The binder covers a long helical stretch of its target, a neighbouring polar patch and a loop rich in proline and hydrophobic residues. The target is nucleoid-associated protein SPHINGO8AM_210066 from Pseudomonadota, possibly just one domain of it.

Target sequence: MKDLNDILAMAQNVQNELQKAQDSLDTIEVEGVAGGGLVKVKASAKGRIISVALDDSLIVPSEKQMLEDLIAAALNDARAKADAASSTEMSKMTSGLPLPPGFKLPF

Starting minibinder, 81 residues: SLDLNIRLLEAATKFVSTIVQKMPELLENAPSEDDVTVDDLIEIVEDEYDEVVDSLSPDEAEVAKSPAEFLIELFRDADNS

Backbone model:
Amino acid sequence: MKDLNDILAMAQNVQNELQKAQDSLDTIEVEGVAGGGLVKVKASAKGRIISVALDDSLIVPSEKQMLEDLIAAALNDARAKADAASSTEMSKMTSGLPLPPGFKLPF
Amino acid sequence: SLDLNIRLLEAATKFVSTIVQKMPELLENAPSEDDVTVDDLIEIVEDEYDEVVDSLSPDEAEVAKSPAEFLIELFRDADNS
């Protein structure tokens, strides 16, 4: 491949793959959990928090500190899983690109 | 980190979109395709990076550097294949 129209087509292909990755990240959901499932947090691979689910046993004044701790833990777990999911999706995008041997994307 | 992944993807998308937007103008304004080279495209990427860096913190500039280097290497490989 040597002419500028082929190079333009390659750049457009890269643009399409990057856009696909951006679109996919917000549609991919992960679930952070804490307390053996007493708190569950759903998030997208872009880090948007979708929902929080609490076990009824935590919804009493005597469990306030535990509830707060478990929510924080579940949020951090969801963030870690979103980070892994976004890295995985970006790696899939790399496999669809015509990259030189040994070349790595910045992500 | 999640924030880094998102920022890298956005930076790469912006740089690639800039190239896709500018390349047809180069082809249209040149007498022939032979008047536009891969080096012209690399210059556009380098100029865009320099412009963006002026508005970024050092940490942000480091993040944006990898997408620029990626595009430069992609164009060089395409020219050589």

Every structure and binding effect here is computed rather than measured. Each variant mutates the binder and is compared with the best design so far, initially the starting sequence.

## Variant 1

Binder Ser81, the last residue, grazes target Met1 and Lys2. Does p.Ser81Gln help or hurt?

Result: Neither, as predicted binding is about the same. Glutamine is just as peripheral, and the starting design stays.

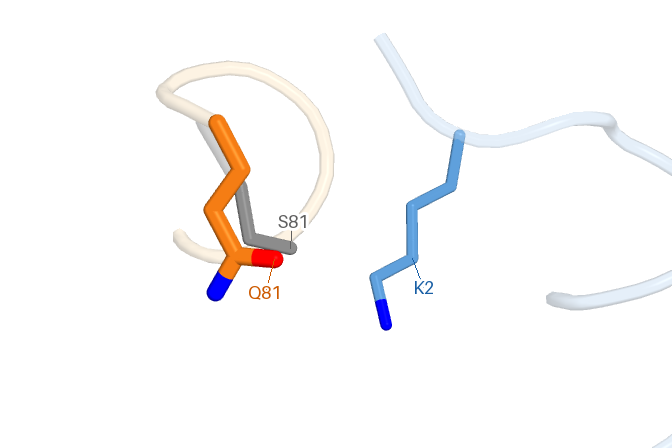
The p.Ser81Gln site near target Lys2, old binder overlaid on the new pose, with the old side chain gray, the new one orange and the target blue. Here and below, any dashes link polar atoms that lie close in one sampled model; the description keeps to bonds found in a majority of the models.

## Variant 2

Binder Leu8, in helix 1, rests against target Phe107. Is p.Leu8Gln something you would regret ordering?

Result: No, predicted binding improves greatly, and the mutation is kept. Glutamine only brushes Phe107, while binder Leu2 gains target Arg79 and binder Ala78 forms a backbone hydrogen bond with target Lys2. The local contacts do not explain so large a gain.

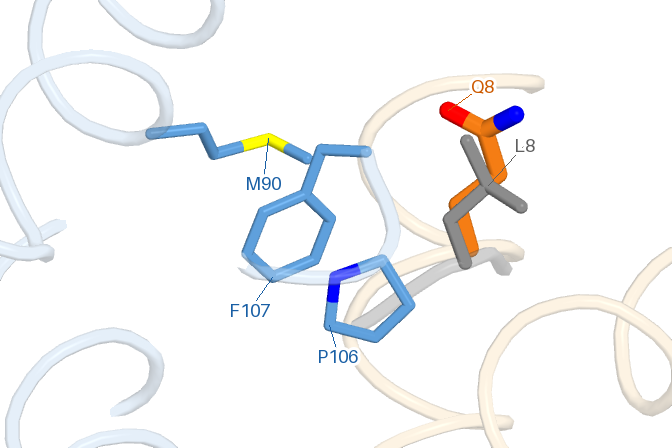
The p.Leu8Gln site with target Met90, Pro106 and Phe107.

## Variant 3

Binder Ser1 grazes target Asp83, Ile6 in helix 1 lies against target Lys46, and Ser81 shares a backbone hydrogen bond with target Met1. Gain, loss or no change from p.Ser1Asn, p.Ile6Glu and p.Ser81Asn?

Result: A large predicted loss. Binder Glu6 still meets Lys46, but the Met1 bond disappears, and binder Leu9 loses target Leu25 and Phe107. Helix 1 may sit less snugly, though no single mutation can be blamed.

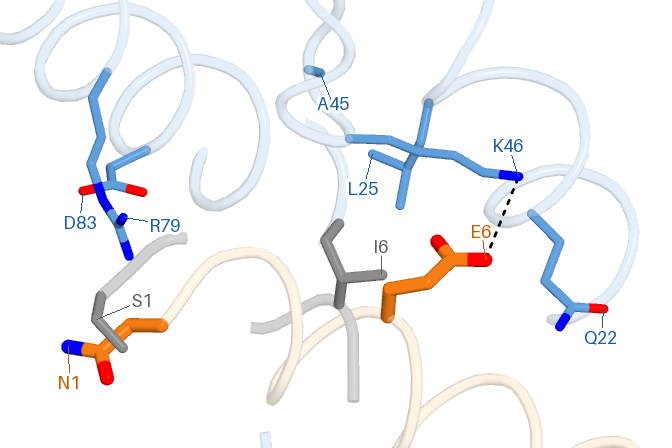
The p.Ile6Glu and p.Ser1Asn sites with target Leu25, Lys46 and Asp83.

## Variant 4

Binder loop residues Ser1 and Thr37 skim target Asp83 and Leu4 respectively; Leu74, in helix 3, contacts target Met10, Pro100 and Phe103. Do p.Ser1Asn, p.Thr37Leu and p.Leu74Met push affinity up or down?

Result: Far down, in the prediction. Binder Asn1 gains a backbone hydrogen bond to Asp83, but Leu37 has no steady partner, and Met74 and Asp77 both lose target Pro100. A looser hold on that loop may contribute.

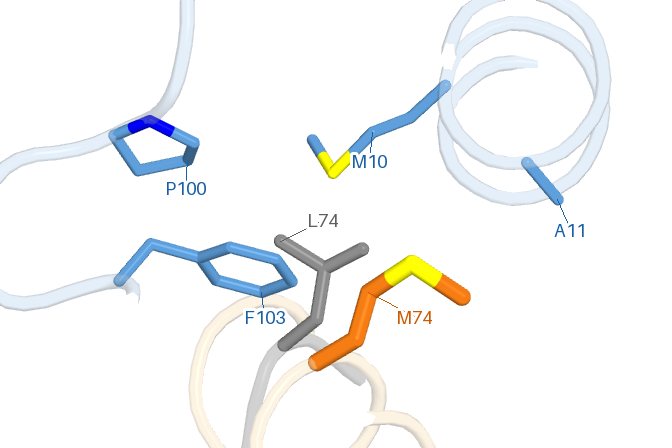
The p.Leu74Met site with target Met10, Pro100 and Phe103.

## Variant 5

Binder Gln8 brushes target Phe107, and Pro67, in helix 3, leans on target Pro106. Do p.Gln8Leu and p.Pro67Phe help or hurt?

Result: They help predicted binding, and both carry forward. Binder Leu8 regains its packing with Phe107, while Phe67 reaches target Val14, Leu18, Leu97, Leu105 and Phe107. The ring plausibly fills a hydrophobic space between the target's helix and loop, although this pair does not isolate its effect.

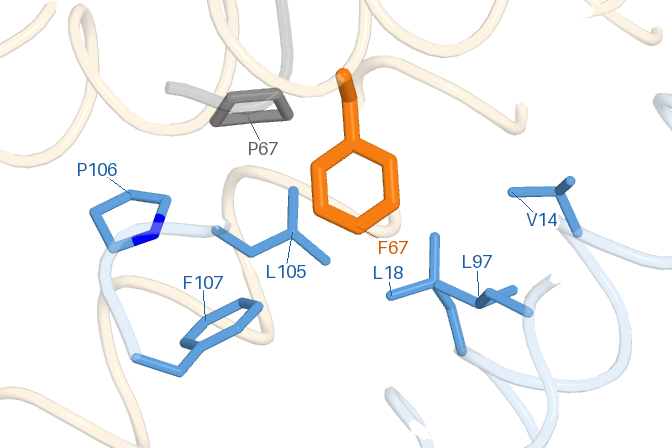
The p.Pro67Phe site with target Val14, Leu18, Leu97, Leu105 and Phe107.

## Variant 6

Binder Phe67 occupies that hydrophobic space, and Phe70, a helical turn away, contacts target Val14, Leu97 through Pro100, and Phe103. Would you regret ordering p.Phe67Ala with p.Phe70Leu?

Result: Probably; modelled binding gets worse. Binder Ala67 makes no lasting contact, and Leu70 loses target Leu97 and Pro98. The smaller side chains probably bury less nonpolar surface.

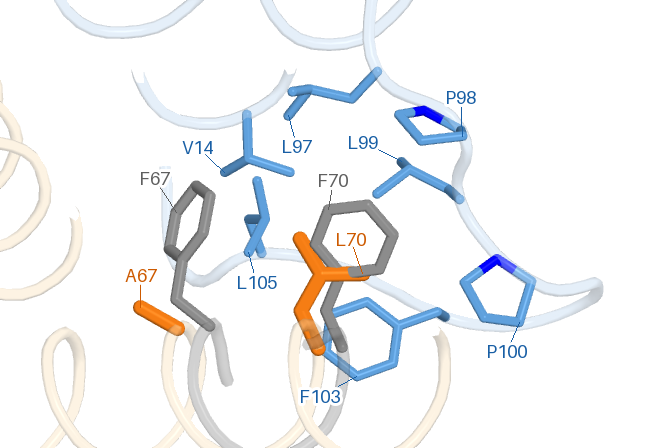
The p.Phe70Leu and p.Phe67Ala sites with target Val14, Leu97, Pro98 and Phe103.

## Variant 7

Binder Leu2, early in helix 1, touches target Lys46, Ala82 and Asp83, with a backbone hydrogen bond to the last. Gain, loss or no change from p.Leu2His?

Result: Essentially no predicted change, so leucine stays. Histidine hydrogen bonds to target Asp83, Ser86 and the backbone of Ala45 and Lys46. Binder Asn5 meanwhile loses its bonds to target Ser86 and Ser87, perhaps cancelling the benefit.

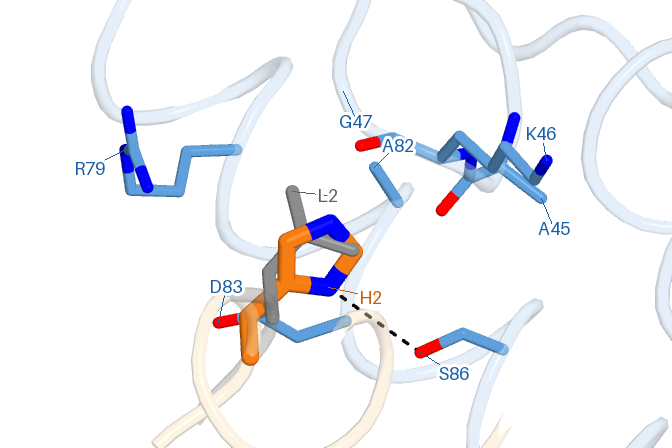
The p.Leu2His site with target Ala45, Lys46, Asp83 and Ser86.

## Variant 8

Binder Leu9, in helix 1, nestles among target Ala21, Gln22, Leu25 and Met90, while Phe67 bridges the target's helix and loop. Do p.Leu9Tyr and p.Phe67Pro move affinity up or down?

Result: Predicted affinity goes sharply down. The binder cannot be placed reliably, so its new contacts are unknown. Tyrosine may crowd its site while proline gives up the ring's packing.

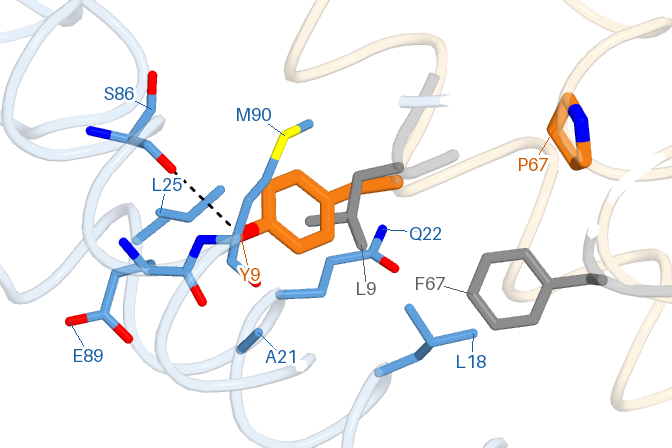
The p.Leu9Tyr and p.Phe67Pro mutations with target Ala21, Gln22, Leu25 and Met90.

## Variant 9

Binder Ser1 grazes target Asp83; in helix 3, Ser66 meets target Pro106, and Phe70 spans target Val14 and the loop. Do p.Ser1Asp, p.Ser66Ala and p.Phe70Leu help or hurt?

Result: Neither, by prediction, and none is kept. Binder Asp1 skims target Arg79, Ala66 retains Pro106, and Leu70 holds target Leu99 and Phe103. Since leucine is tolerated here, losing Phe67 is the likelier cause of the decline in variant 6.

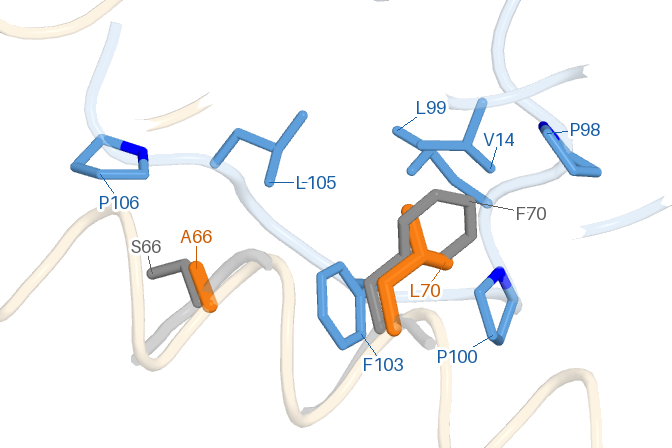
The p.Phe70Leu and p.Ser66Ala sites with target Leu99, Phe103 and Pro106.

## Variant 10

Binder Asn5, in helix 1, hydrogen bonds to target Ser86 and Ser87; in helix 3, Phe67 fills its hydrophobic site and Asp79 brushes target Lys2. Would you regret ordering p.Asn5Tyr, p.Phe67Tyr and p.Asp79Gln?

Result: Probably; computed binding is far worse. The binder shifts, with Tyr5 on target Leu25 and Met90, Gln79 on target Met1, and Tyr67 keeping only target Val14. The added hydroxyl at 67 may suit that nonpolar site poorly, but the other mutations could also be responsible.

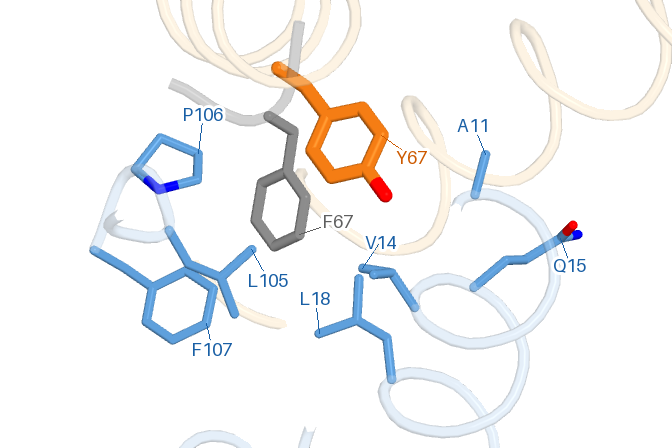
The p.Phe67Tyr site with target Val14, Leu18, Leu105 and Phe107.

## Variant 11

Binder Ile6 lies against target Lys46, and Leu9 against target Ala21, Gln22, Leu25 and Met90. Gain, loss or no change from p.Ile6Glu with p.Leu9Gln?

Result: A large loss in modelled binding. The pose moves: binder Glu6 only skims target Gln22, and Gln9 turns to target Leu18 and Gln19, hydrogen bonding with the latter. These polar contacts apparently cannot replace the hydrophobic fit.

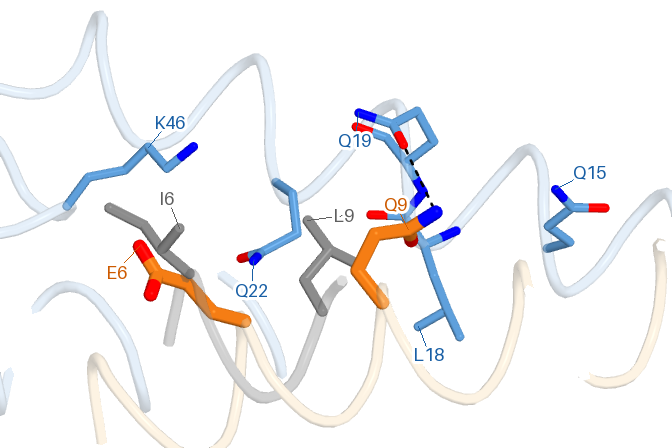
The p.Leu9Gln and p.Ile6Glu sites with target Leu18, Gln19, Gln22 and Lys46, old binder overlaid on the new pose.

## Variant 12

Along binder helix 1, Leu2 touches target Lys46, Ala82 and Asp83, Ile6 shares Lys46, and Thr13 meets target Leu18 and Gln22. Would you expect p.Leu2Gln, p.Ile6Tyr and p.Thr13Gln to push affinity up or down?

Result: Neither direction, the prediction suggests, so none is kept. Binder Gln2 retains leucine's partners, Tyr6 hydrogen bonds to target Asp26, and Gln13 to target Gln19. Losing the salt bridge from binder Asp3 to target Arg79 may offset these additions.

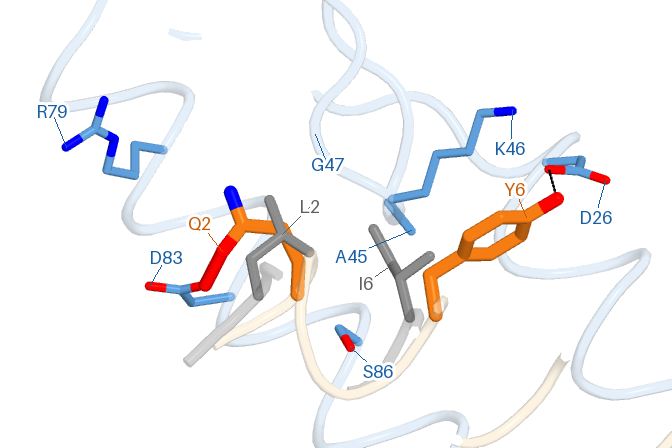
The p.Leu2Gln and p.Ile6Tyr sites with target Asp26, Lys46 and Asp83.

## Variant 13

Binder Asp34 sits in a loop without a steady target partner. Does p.Asp34Trp help or hurt?

Result: Neither; predicted binding holds level and aspartate stays. Tryptophan finds no partner either, so its bulk probably has nothing to act on.

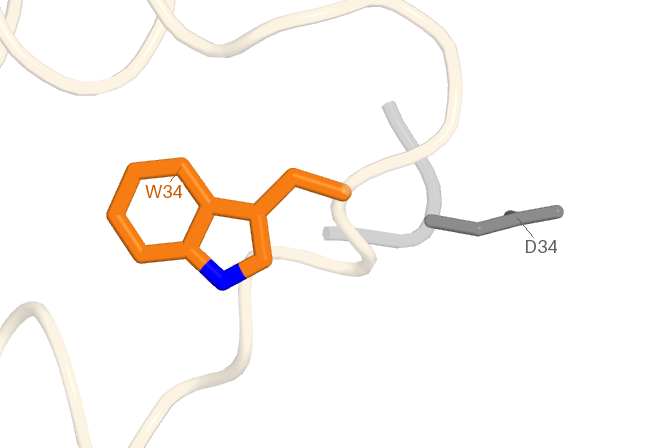
The p.Asp34Trp site, old binder overlaid on the new pose, with no target residue near enough to draw.

## Variant 14

Binder Asn5 bonds to target Ser86 and Ser87, and Glu73, in helix 3, rests on target Pro100. Are p.Asn5Leu and p.Glu73Tyr an order you would regret?

Result: Not really; expected binding is about unchanged, though neither is kept. Binder Leu5 trades the hydrogen bonds for packing with target Met90 and Phe107, possibly an even exchange, while Tyr73 stays on Pro100.

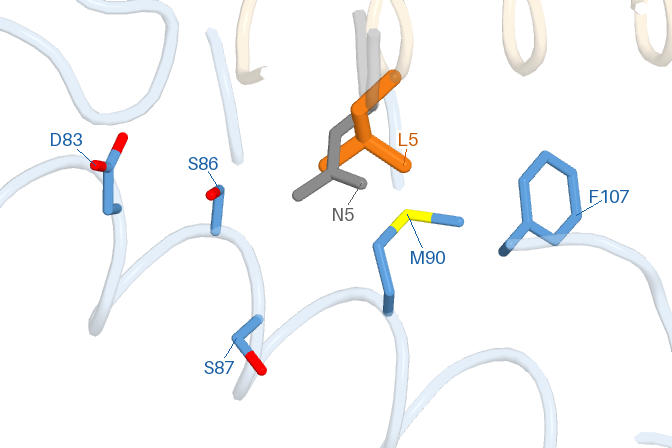
The p.Asn5Leu site with target Ser86, Ser87, Met90 and Phe107.

## Variant 15

In binder helix 1, Asp3 forms a salt bridge with target Arg79, Leu8 touches target Phe107, and Ala12 faces target Leu18. Gain, loss or no change from p.Asp3Leu, p.Leu8Val and p.Ala12Asp?

Result: A large computed loss. Binder Val8 keeps Phe107, but Leu3 loses contact and Asp12 only grazes target Leu18 and Phe107. Breaking a charge pair and placing a carboxylate beside nonpolar groups could both be costly.

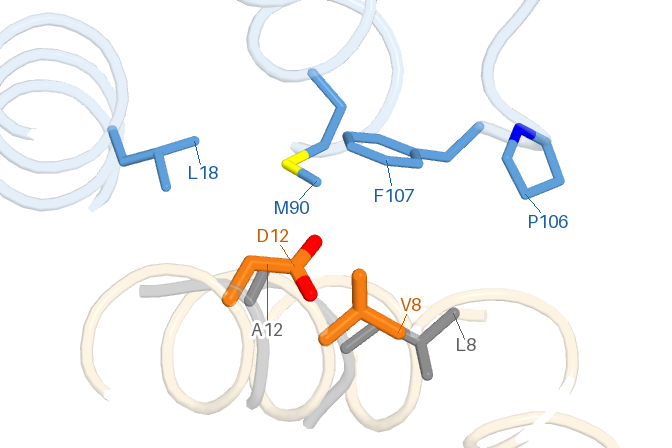
The p.Leu8Val and p.Ala12Asp sites with target Leu18 and Phe107.

## Variant 16

Binder Asn5 bonds to target Ser86 and Ser87; at the far end of helix 1, Pro24 touches target Leu8 and Leu27 touches target Leu4. Do p.Asn5Arg, p.Pro24Ala and p.Leu27Ala push affinity up or down?

Result: Up, by prediction, and all are kept. Binder Arg5 forms a salt bridge with target Asp83, hydrogen bonds to its backbone and to Ser86, and lies along Ser87 and Met90. Binder Ala24 only brushes target Leu8, while Ala27 retains target Leu4. Arginine's long stem and charged tip plausibly suit its mixed patch, but the alanines may share the credit.

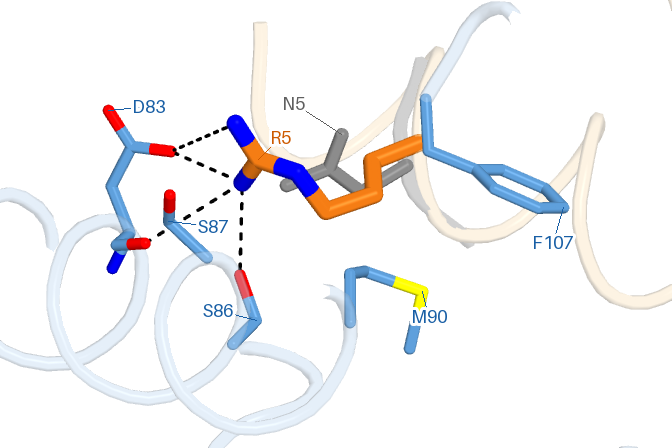
The p.Asn5Arg site with target Asp83, Ser86, Ser87 and Met90.

## What this target wants

Variant 16 is the best design overall, with predicted binding far better than the start. It carries p.Asn5Arg, p.Pro24Ala, p.Leu27Ala and p.Pro67Phe.

Final sequence: SLDLRIRLLEAATKFVSTIVQKMAELAENAPSEDDVTVDDLIEIVEDEYDEVVDSLSPDEAEVAKSFAEFLIELFRDADNS

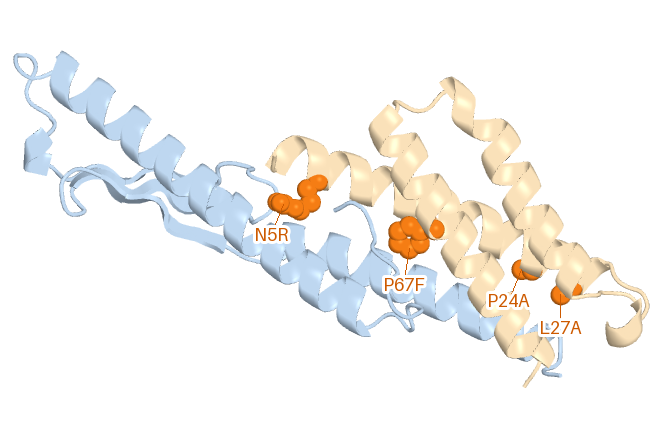
The whole final complex, target pale blue and binder pale orange, with side chains that differ from the start as orange spheres.

The predictions favor a hydrophobic centre with complementary charges at its edge. In binder helix 3, that means phenylalanine at 67, between the target's helix and loop, supported by phenylalanine or leucine at 70. In binder helix 1, they favor leucine at 9, a small nonpolar residue at 12, Asp3 opposite target Arg79, and Arg5 opposite target Asp83. Binder Val16, Val20 and Met23 line the target helix but are untested.

Binder position 2 accepts histidine or glutamine, while larger residues at 34 and 81 add nothing evident. Position 8 need not be hydrophobic: glutamine gives a large predicted gain alone, but is untested alongside Phe67.

The predictions argue against shrinking or adding a hydroxyl to binder Phe67, tyrosine or glutamine at 9, acidic residues at 6 or 12, and the combinations containing Asn1. Each of these cautions rests on variants with several mutations, so the individual causes remain inferences.